# Mutating a minibinder against chorismate mutase I

Target, chorismate mutase I from Bacillota (possibly a single domain): MNELEQHREEIDKIDQQLTRLFEERLEKVQKVGEYKKAHDLPIFDADREDAVISKNVERLSNPAFKQEIEDFYRSLMGITKASQEKLMDQDKV

Starting minibinder, 87 residues: QDLNSPAGLKRKPTRNQLNRAWLIIGRKAQSPAEREVIKEVQRALGGGEGPNSNMTVKDLKDLLDALKAADPDFTDDDAAEVLAAVQ

Co-folded model of the target and the binder:
């Protein structure tokens, strides 16, 4: 096995974990949305989103990846907002 | 329903309509300037702890006008999509 194939295998193992964690995160975000709907809380909270980004920037070991992790979480939260939007379209009375 | 009439402007959308409007805004208004406008408005309404239901159609239109002013990439079509959610 050459070095390229070794790196691709390591990335593939990471991707399996990323996929599982994405599914778990999406399920929790949907439950948070259900809770907020039931308790008259705003489903979108811009301060909370900025706090999520800041917290995860702080978790980085390598500060050179700051922009990449910010972009990642902005895209991720955009995806989950779009998913919540679709669910609200399906639940119309 | 005429969202520009005096009665339409004073109407308070339902909680579900406002949550849909906020999700669309959060998806479309992602620049730093737009996010600061959004945070200021949400803080004035009580933040993540306050009731969502006090916003009128006029308040929503004022927010959308502020977003267009903050970033030209927030367009009239973006505003129209948000307003459709509260019809």
């Amino acid at each position: 096995m050459n070095e390229l194939e070794q790196h691709r295998e390591e990335i593939d193992k990471i991707d399996q974990q990323l996929t599982r964690l994405f599914e778990e995160r999406l399920e929790k975000v949907q439950k948070v949305g259900e809770y907020k709907k039931a308790h008259d809380l705003p489903i979108f909270d811009a301060d909370r989103e900025d706090a999520v980004i800041s917290k995860n920037v702080e978790r980085l070991s390598n500060p050179a990846f700051k922009q990449e992790i910010e972009d990642f979480y902005r895209s991720l939260m955009g995806i989950t907002k779009a998913s919540q939007e679709k669910l609200m379209d399906q639940d119309k009375v | 329903q005429d969202l520009n009439s005096p009665a339409g402007l004073k109407r308070k959308p339902t909680r579900n309509q406002l949550n849909r409007a906020w999700l669309i805004i959060g998806r479309k208004a992602q620049s730093p300037a737009e996010r600061e406008v959004i945070k200021e408005v949400q803080r004035a309404l009580g933040g993540g702890e306050g009731p969502n239901s006090n916003m009128t159609v006029k308040d929503l239109k004022d927010l959308l006008d502020a977003l267009k002013a903050a970033d030209p990439d927030f367009t009239d079509d973006d505003a129209a999509e948000v307003l459709a959610a509260v019809q």

All structures and effects on binding described here come from computational prediction, not from experiment.

## The site

The target offers a loop, D40 to D45, with nonpolar L41, P42, I43 and F44 at its center. Acidic D47, E49 and D50 follow it, and a nearby helical stretch presents K81, Q84, E85, M88 and D89.

On binder helix 2, N19 hydrogen-bonds to the backbone of target I43, W22 rests against target F44, and R15, R20 and R27 pair with target D40, D89 and E85. On helix 3, Q42 hydrogen-bonds to the target backbone, while R35, K39 and R43 form salt bridges.

Each candidate mutates the binder and is compared with the parent sequence, the best design so far.

## Candidate 1: R15->A/G48->P/N52->Y

Predicted binding shows a gain over the starting sequence. On helix 2, A15 still touches target D40 but gives up arginine's salt bridge to it and hydrogen bond to the target K37 backbone. In the binder loop, P48 settles against target D45, which glycine only grazed, and Y52 keeps the contact with target P42. Binder N19 gains a hydrogen bond to the target L41 backbone. Proline may steady the loop, but no mutation can be credited alone. All three carry forward.

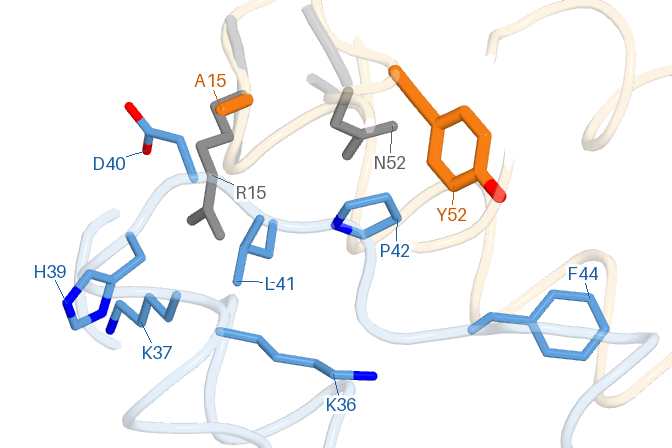
R15->A and N52->Y with target K37, D40 and P42; old side chains are gray, new ones orange and target residues blue. These views use one predicted model apiece and draw its polar contacts as dashes; the description keeps to bonds found in a majority of the models.

## Candidate 2: G50->A

Modelled with the target, this variant is seemingly a stronger binder. Both glycine and alanine only brush target P42 from this loop position. Alanine may restrict the backbone, and binder R20 no longer lies near the like charge of target K92, but the cause is uncertain. A50 is kept.

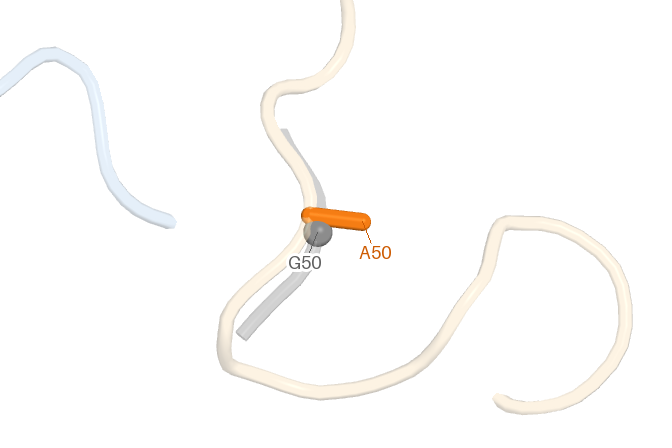
G50->A, with no target residue near enough to draw.

## Candidate 3: R20->Y/R35->L

The prediction for this pair is a large setback. Y20 lies against target E85 and M88 but loses the salt bridge to D89. On helix 3, L35 loses arginine's contact with target F44 and its bridge to target E49. Removing positive charges that face acidic residues is the likely cost.

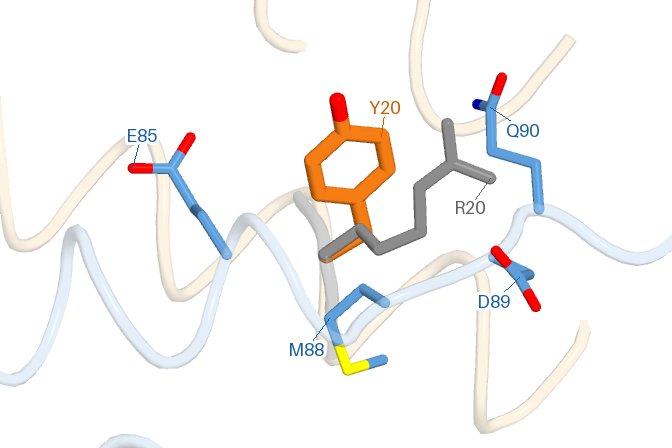
R20->Y with target E85, M88 and D89.

## Candidate 4: N16->Y/R20->N

Computed binding after these helix 2 mutations is much weaker. Y16 retains asparagine's hydrogen bond to the target M88 backbone, but trades one to target D91 for contact with K92. Binder N20 still touches target M88 but, being neutral, cannot form the salt bridge to D89. Either polar loss could contribute.

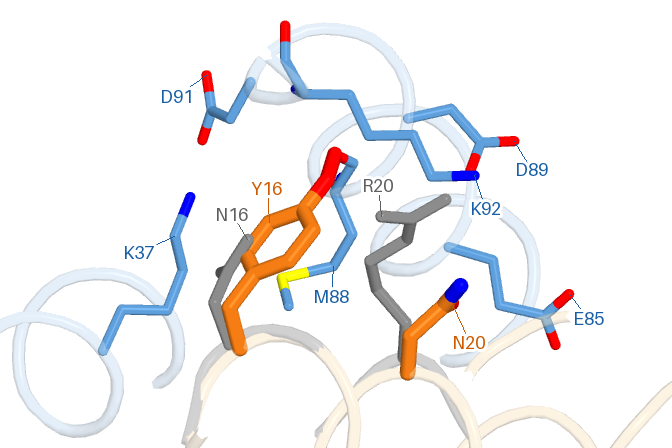
N16->Y and R20->N with target M88, D89, D91 and K92.

## Candidate 5: N16->V/Q42->L

In the model, these mutations appear to impair binding severely. The binder cannot be placed reliably, so its new contacts are unknown. In the parent sequence, N16 hydrogen-bonds to target M88 and D91, and Q42 to the backbone of target F44 and A46. Nonpolar side chains cannot supply such bonds.

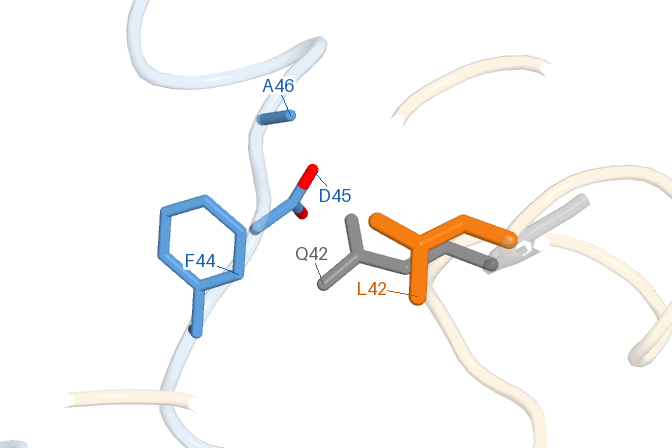
Q42->L with target F44, D45 and A46.

## Candidate 6: L23->F/G47->M

We'd expect far weaker binding than with the parent sequence, and no dependable complex emerges. L23 on helix 2 normally nestles among target I43, K81, Q84 and E85, while loop residue G47 skims target P42. A ring may crowd the first site, or the loop may need glycine's flexibility.

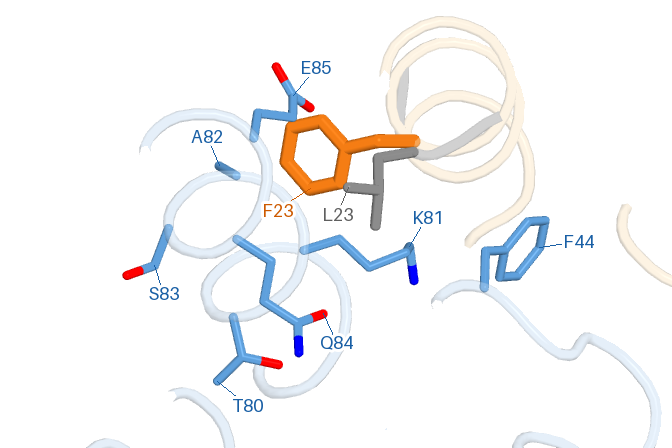
L23->F, overlaid on the parent's pose, with target F44, K81, Q84 and E85.

## Candidate 7: R20->V/R35->K

The computed result is a heavy loss relative to the parent sequence, with an uncertain binding geometry. Valine cannot replace R20's salt bridge to target D89. Lysine preserves the charge at position 35 but lacks arginine's flat guanidinium group, which may suit target F44 and E49.

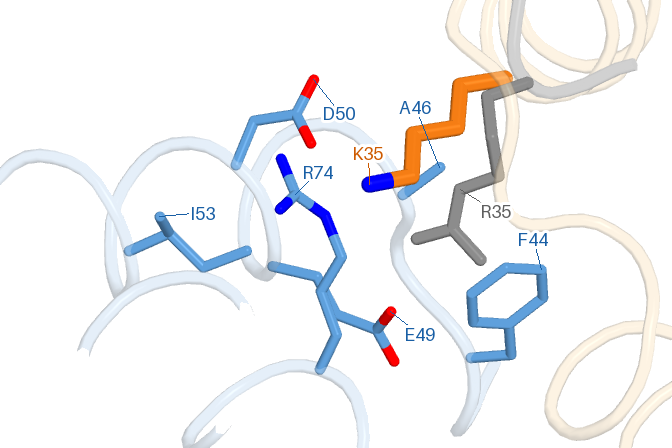
R35->K, overlaid on the parent's pose, with target F44, E49 and D50.

## Candidate 8: R20->L

The modelled variant is seemingly a weaker binder. Leucine makes contact with target E85 and M88, but the salt bridge to D89 disappears. This candidate isolates position 20 and suggests that nonpolar contact does not make up for the charge pair, consistent with the tyrosine, asparagine and valine variants.

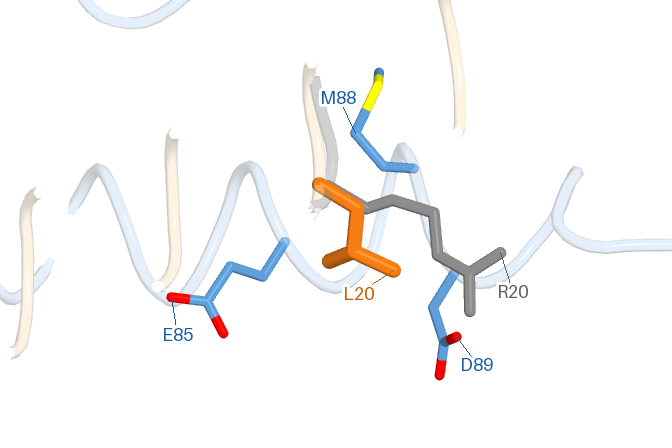
R20->L with target E85, M88 and D89.

## Candidate 9: Y52->Q

This mutation amounts to a major predicted setback. Glutamine still meets target P42, but other contacts vanish: binder A15 leaves target D40, and binder N16 and N19 lose their hydrogen bonds to the backbone of target M88 and L41, respectively. A more hydrophobic residue at position 52 may help seat this part of the interface.

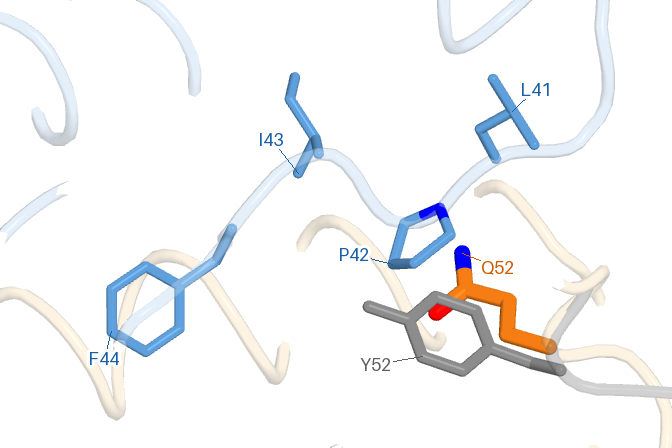
Y52->Q with target L41, P42, I43 and F44.

## Candidate 10: N19->S/R35->K

Binding after this pair is predicted to be much weaker, and the complex is poorly defined. N19 ordinarily hydrogen-bonds to the backbone of target L41 and I43, which serine may be too short to span. R35->K could also disturb the contacts with target F44 and E49, so the effects cannot be separated.

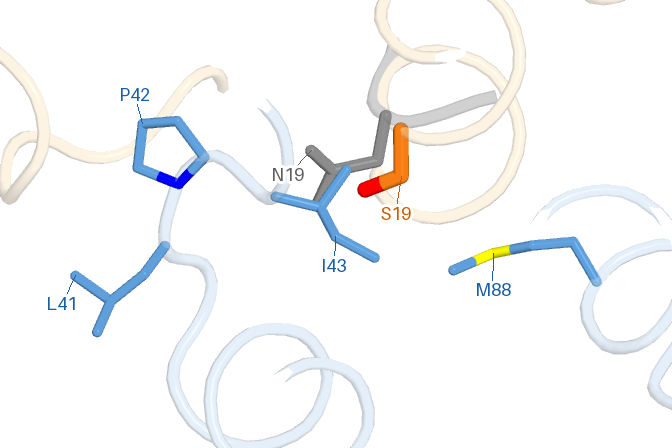
N19->S with target L41, P42, I43 and M88.

## Candidate 11: W22->M/E40->R

These mutations appear to improve modelled binding. M22 only grazes target F44, where tryptophan sat firmly, and position 40 on binder helix 3 has no lasting target contact before or after. Binder P51 now touches target L41, and Y52 forms a backbone-to-backbone hydrogen bond with target D40, while N16 loses its bond to target M88. The charge reversal might suit the acidic site at a distance, but direct contacts do not explain the gain. Both mutations carry forward.

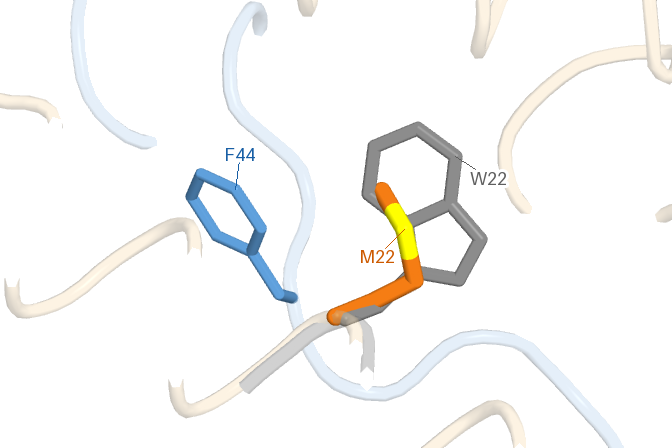
W22->M with target F44.

## Candidate 12: L45->R

We'd expect binding about on par with the parent sequence. Neither leucine nor arginine engages the target steadily from this helix 3 position, so extra positive charge does not seem to help everywhere. L45 stays.

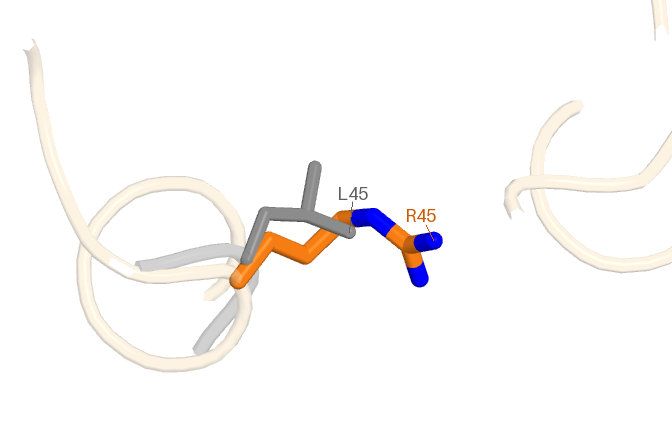
L45->R, with no target residue near enough to draw.

## Candidate 13: L23->F/I24->V/R43->Y

Predicted binding falls far below that of the parent sequence, with no trustworthy placement. Phenylalanine again replaces the well-surrounded L23, valine shortens the neighbor touching target E85, and tyrosine removes the charge paired with target D47. Any of these could be responsible.

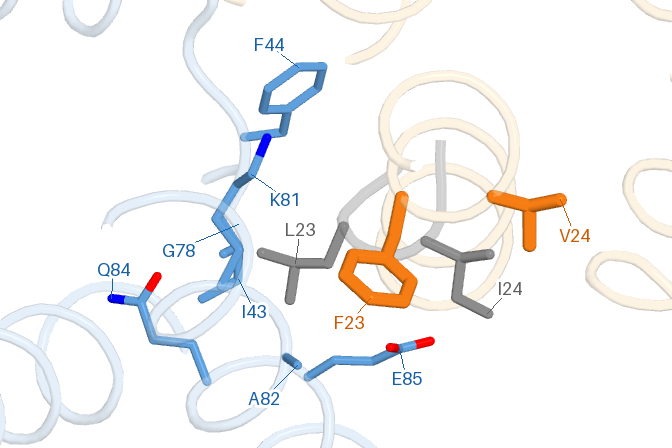
L23->F and I24->V with target I43, K81, Q84 and E85.

## Candidate 14: N19->V/R20->Y/R43->I

Modelled with the target, this variant looks like a far weaker binder, and its contacts cannot be read reliably. The new side chains can reproduce neither N19's hydrogen bonds to the target loop nor the salt bridges from R20 and R43 to target D89 and D47.

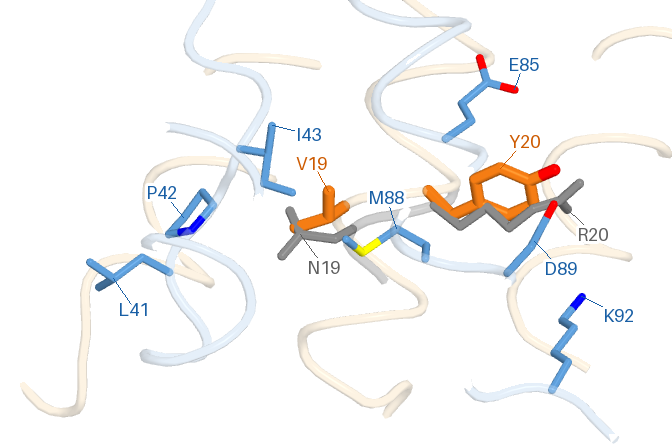
N19->V and R20->Y, overlaid on the parent's pose, with target L41, I43, M88 and D89.

## Candidate 15: L23->K/R35->K

The computed outcome is a severe setback, without a settled binding mode. K23 would bring a charge next to nonpolar target I43 and F44 and positive K81, plausibly a poor match. R35->K again alters the partner of target E49, but has not been examined alone.

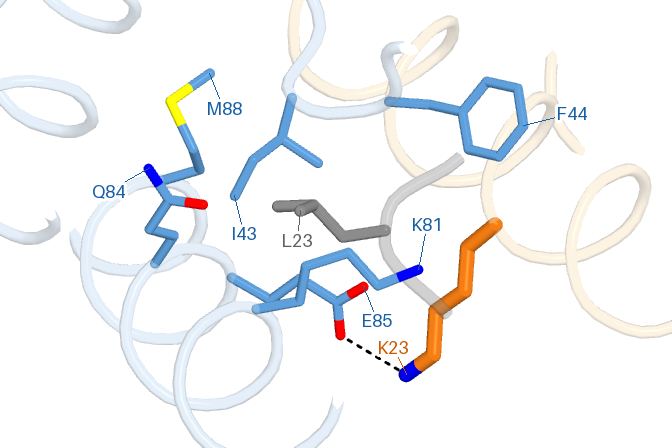
L23->K with target I43, F44, K81 and E85.

## Candidate 16: N16->M/N19->I

Expected binding after these mutations is much weaker, and the binder's position is unresolved. In this parent sequence, N16 simply rests against target K37, whereas N19 hydrogen-bonds to the backbone of target L41 and I43. Losing the N19 amide is a plausible cause, shared with the serine and valine variants, though each includes other mutations.

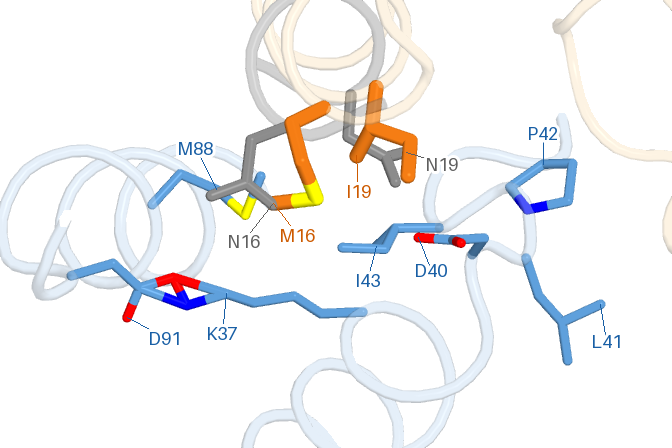
N16->M and N19->I with target K37, L41, I43 and M88.

## Candidate 17: A15->R/P48->S

This pair appears to impair predicted binding. R15 regains its salt bridge to target D40 and S48 adds a hydrogen bond to target D45, while binder P51 loses contact with target L41. Added polar contacts need not pay off: at exposed sites they compete with water, and proline's rigidity may be worth more.

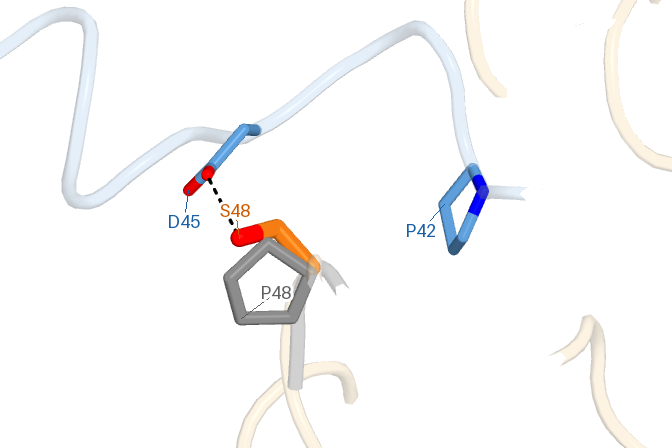
P48->S with target P42 and D45.

## Candidate 18: L23->M

We'd expect weaker binding than with the parent sequence. Methionine reaches the same target residues as leucine (I43, F44, K81, Q84 and E85), but binder I24 loses its contact with target E85. Leucine's compact, branched shape probably fits better, which agrees with the phenylalanine and lysine variants.

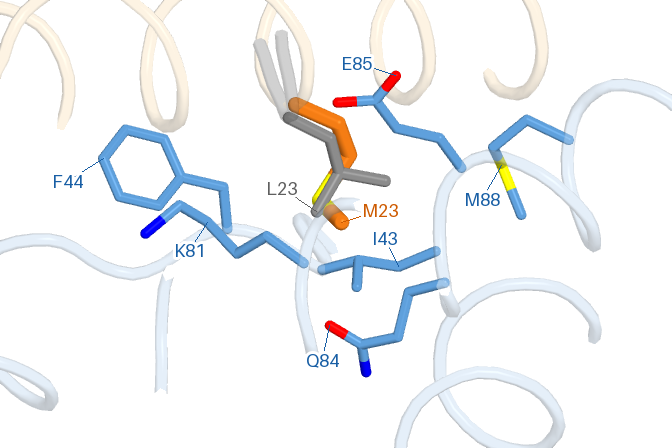
L23->M with target I43, F44, K81, Q84 and E85.

## Candidate 19: M22->W/Y52->I

The predicted result is a gain over the parent sequence. W22 restores close contact with target F44. I52 keeps the backbone hydrogen bond to target D40 and the contact with P42, and now also leans against D40, although binder P51 leaves target L41. Closer packing at either position could explain the gain, and both mutations are kept.

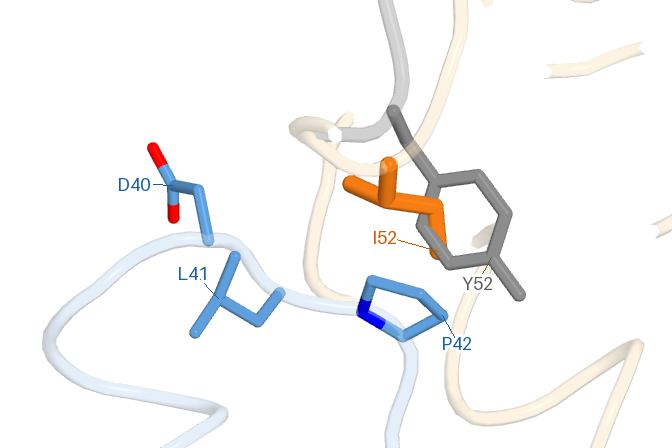
Y52->I with target D40, L41 and P42.

## The resulting design

Candidate 19 is the best overall: QDLNSPAGLKRKPTANQLNRAWLIIGRKAQSPAEREVIKRVQRALGGPEAPISNMTVKDLKDLLDALKAADPDFTDDDAAEVLAAVQ

It carries R15->A/E40->R/G48->P/G50->A/N52->I relative to the start. It is predicted to bind far better, through a confidently modelled interface.

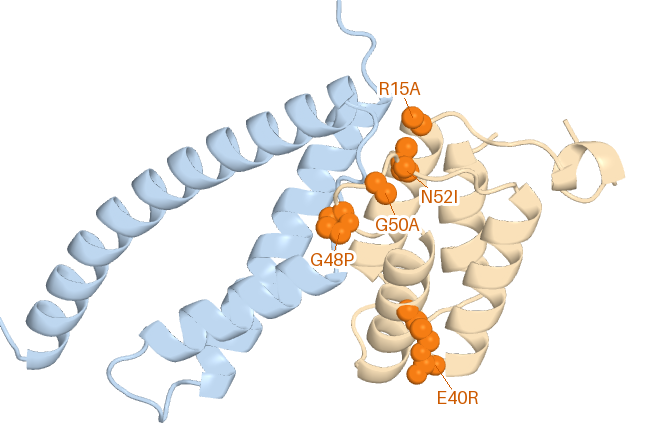
The final complex, with the target pale blue, the binder pale orange and side chains that differ from the start as orange spheres.

## What this target wants from a binder

The predictions favor amides at binder N19 and Q42 to hydrogen-bond with the backbone in and beside the target loop. They favor leucine at position 23, against target I43 and the K81 to E85 stretch. Binder W22 and I38 cover target F44, although methionine at 22 is tolerated alongside E40->R.

Around this core, the favored design pairs binder R20, R27, R35, K39 and R43 with target D89, E85, E49, D50 and D47, respectively. Of these charges, only R20 is tested alone. In the binder loop, the predictions favor alanine at 50 and a substantial hydrophobic side chain at 52, isoleucine or tyrosine, against target P42. Binder A15, R40 and P48 are supported only in combinations.

The predictions argue against neutralizing R20, replacing L23 even with methionine, or placing glutamine at 52. Every candidate that changes binder N19, R35, Q42 or R43 also fares far worse in the model, so these are best preserved, although accompanying mutations may share the blame.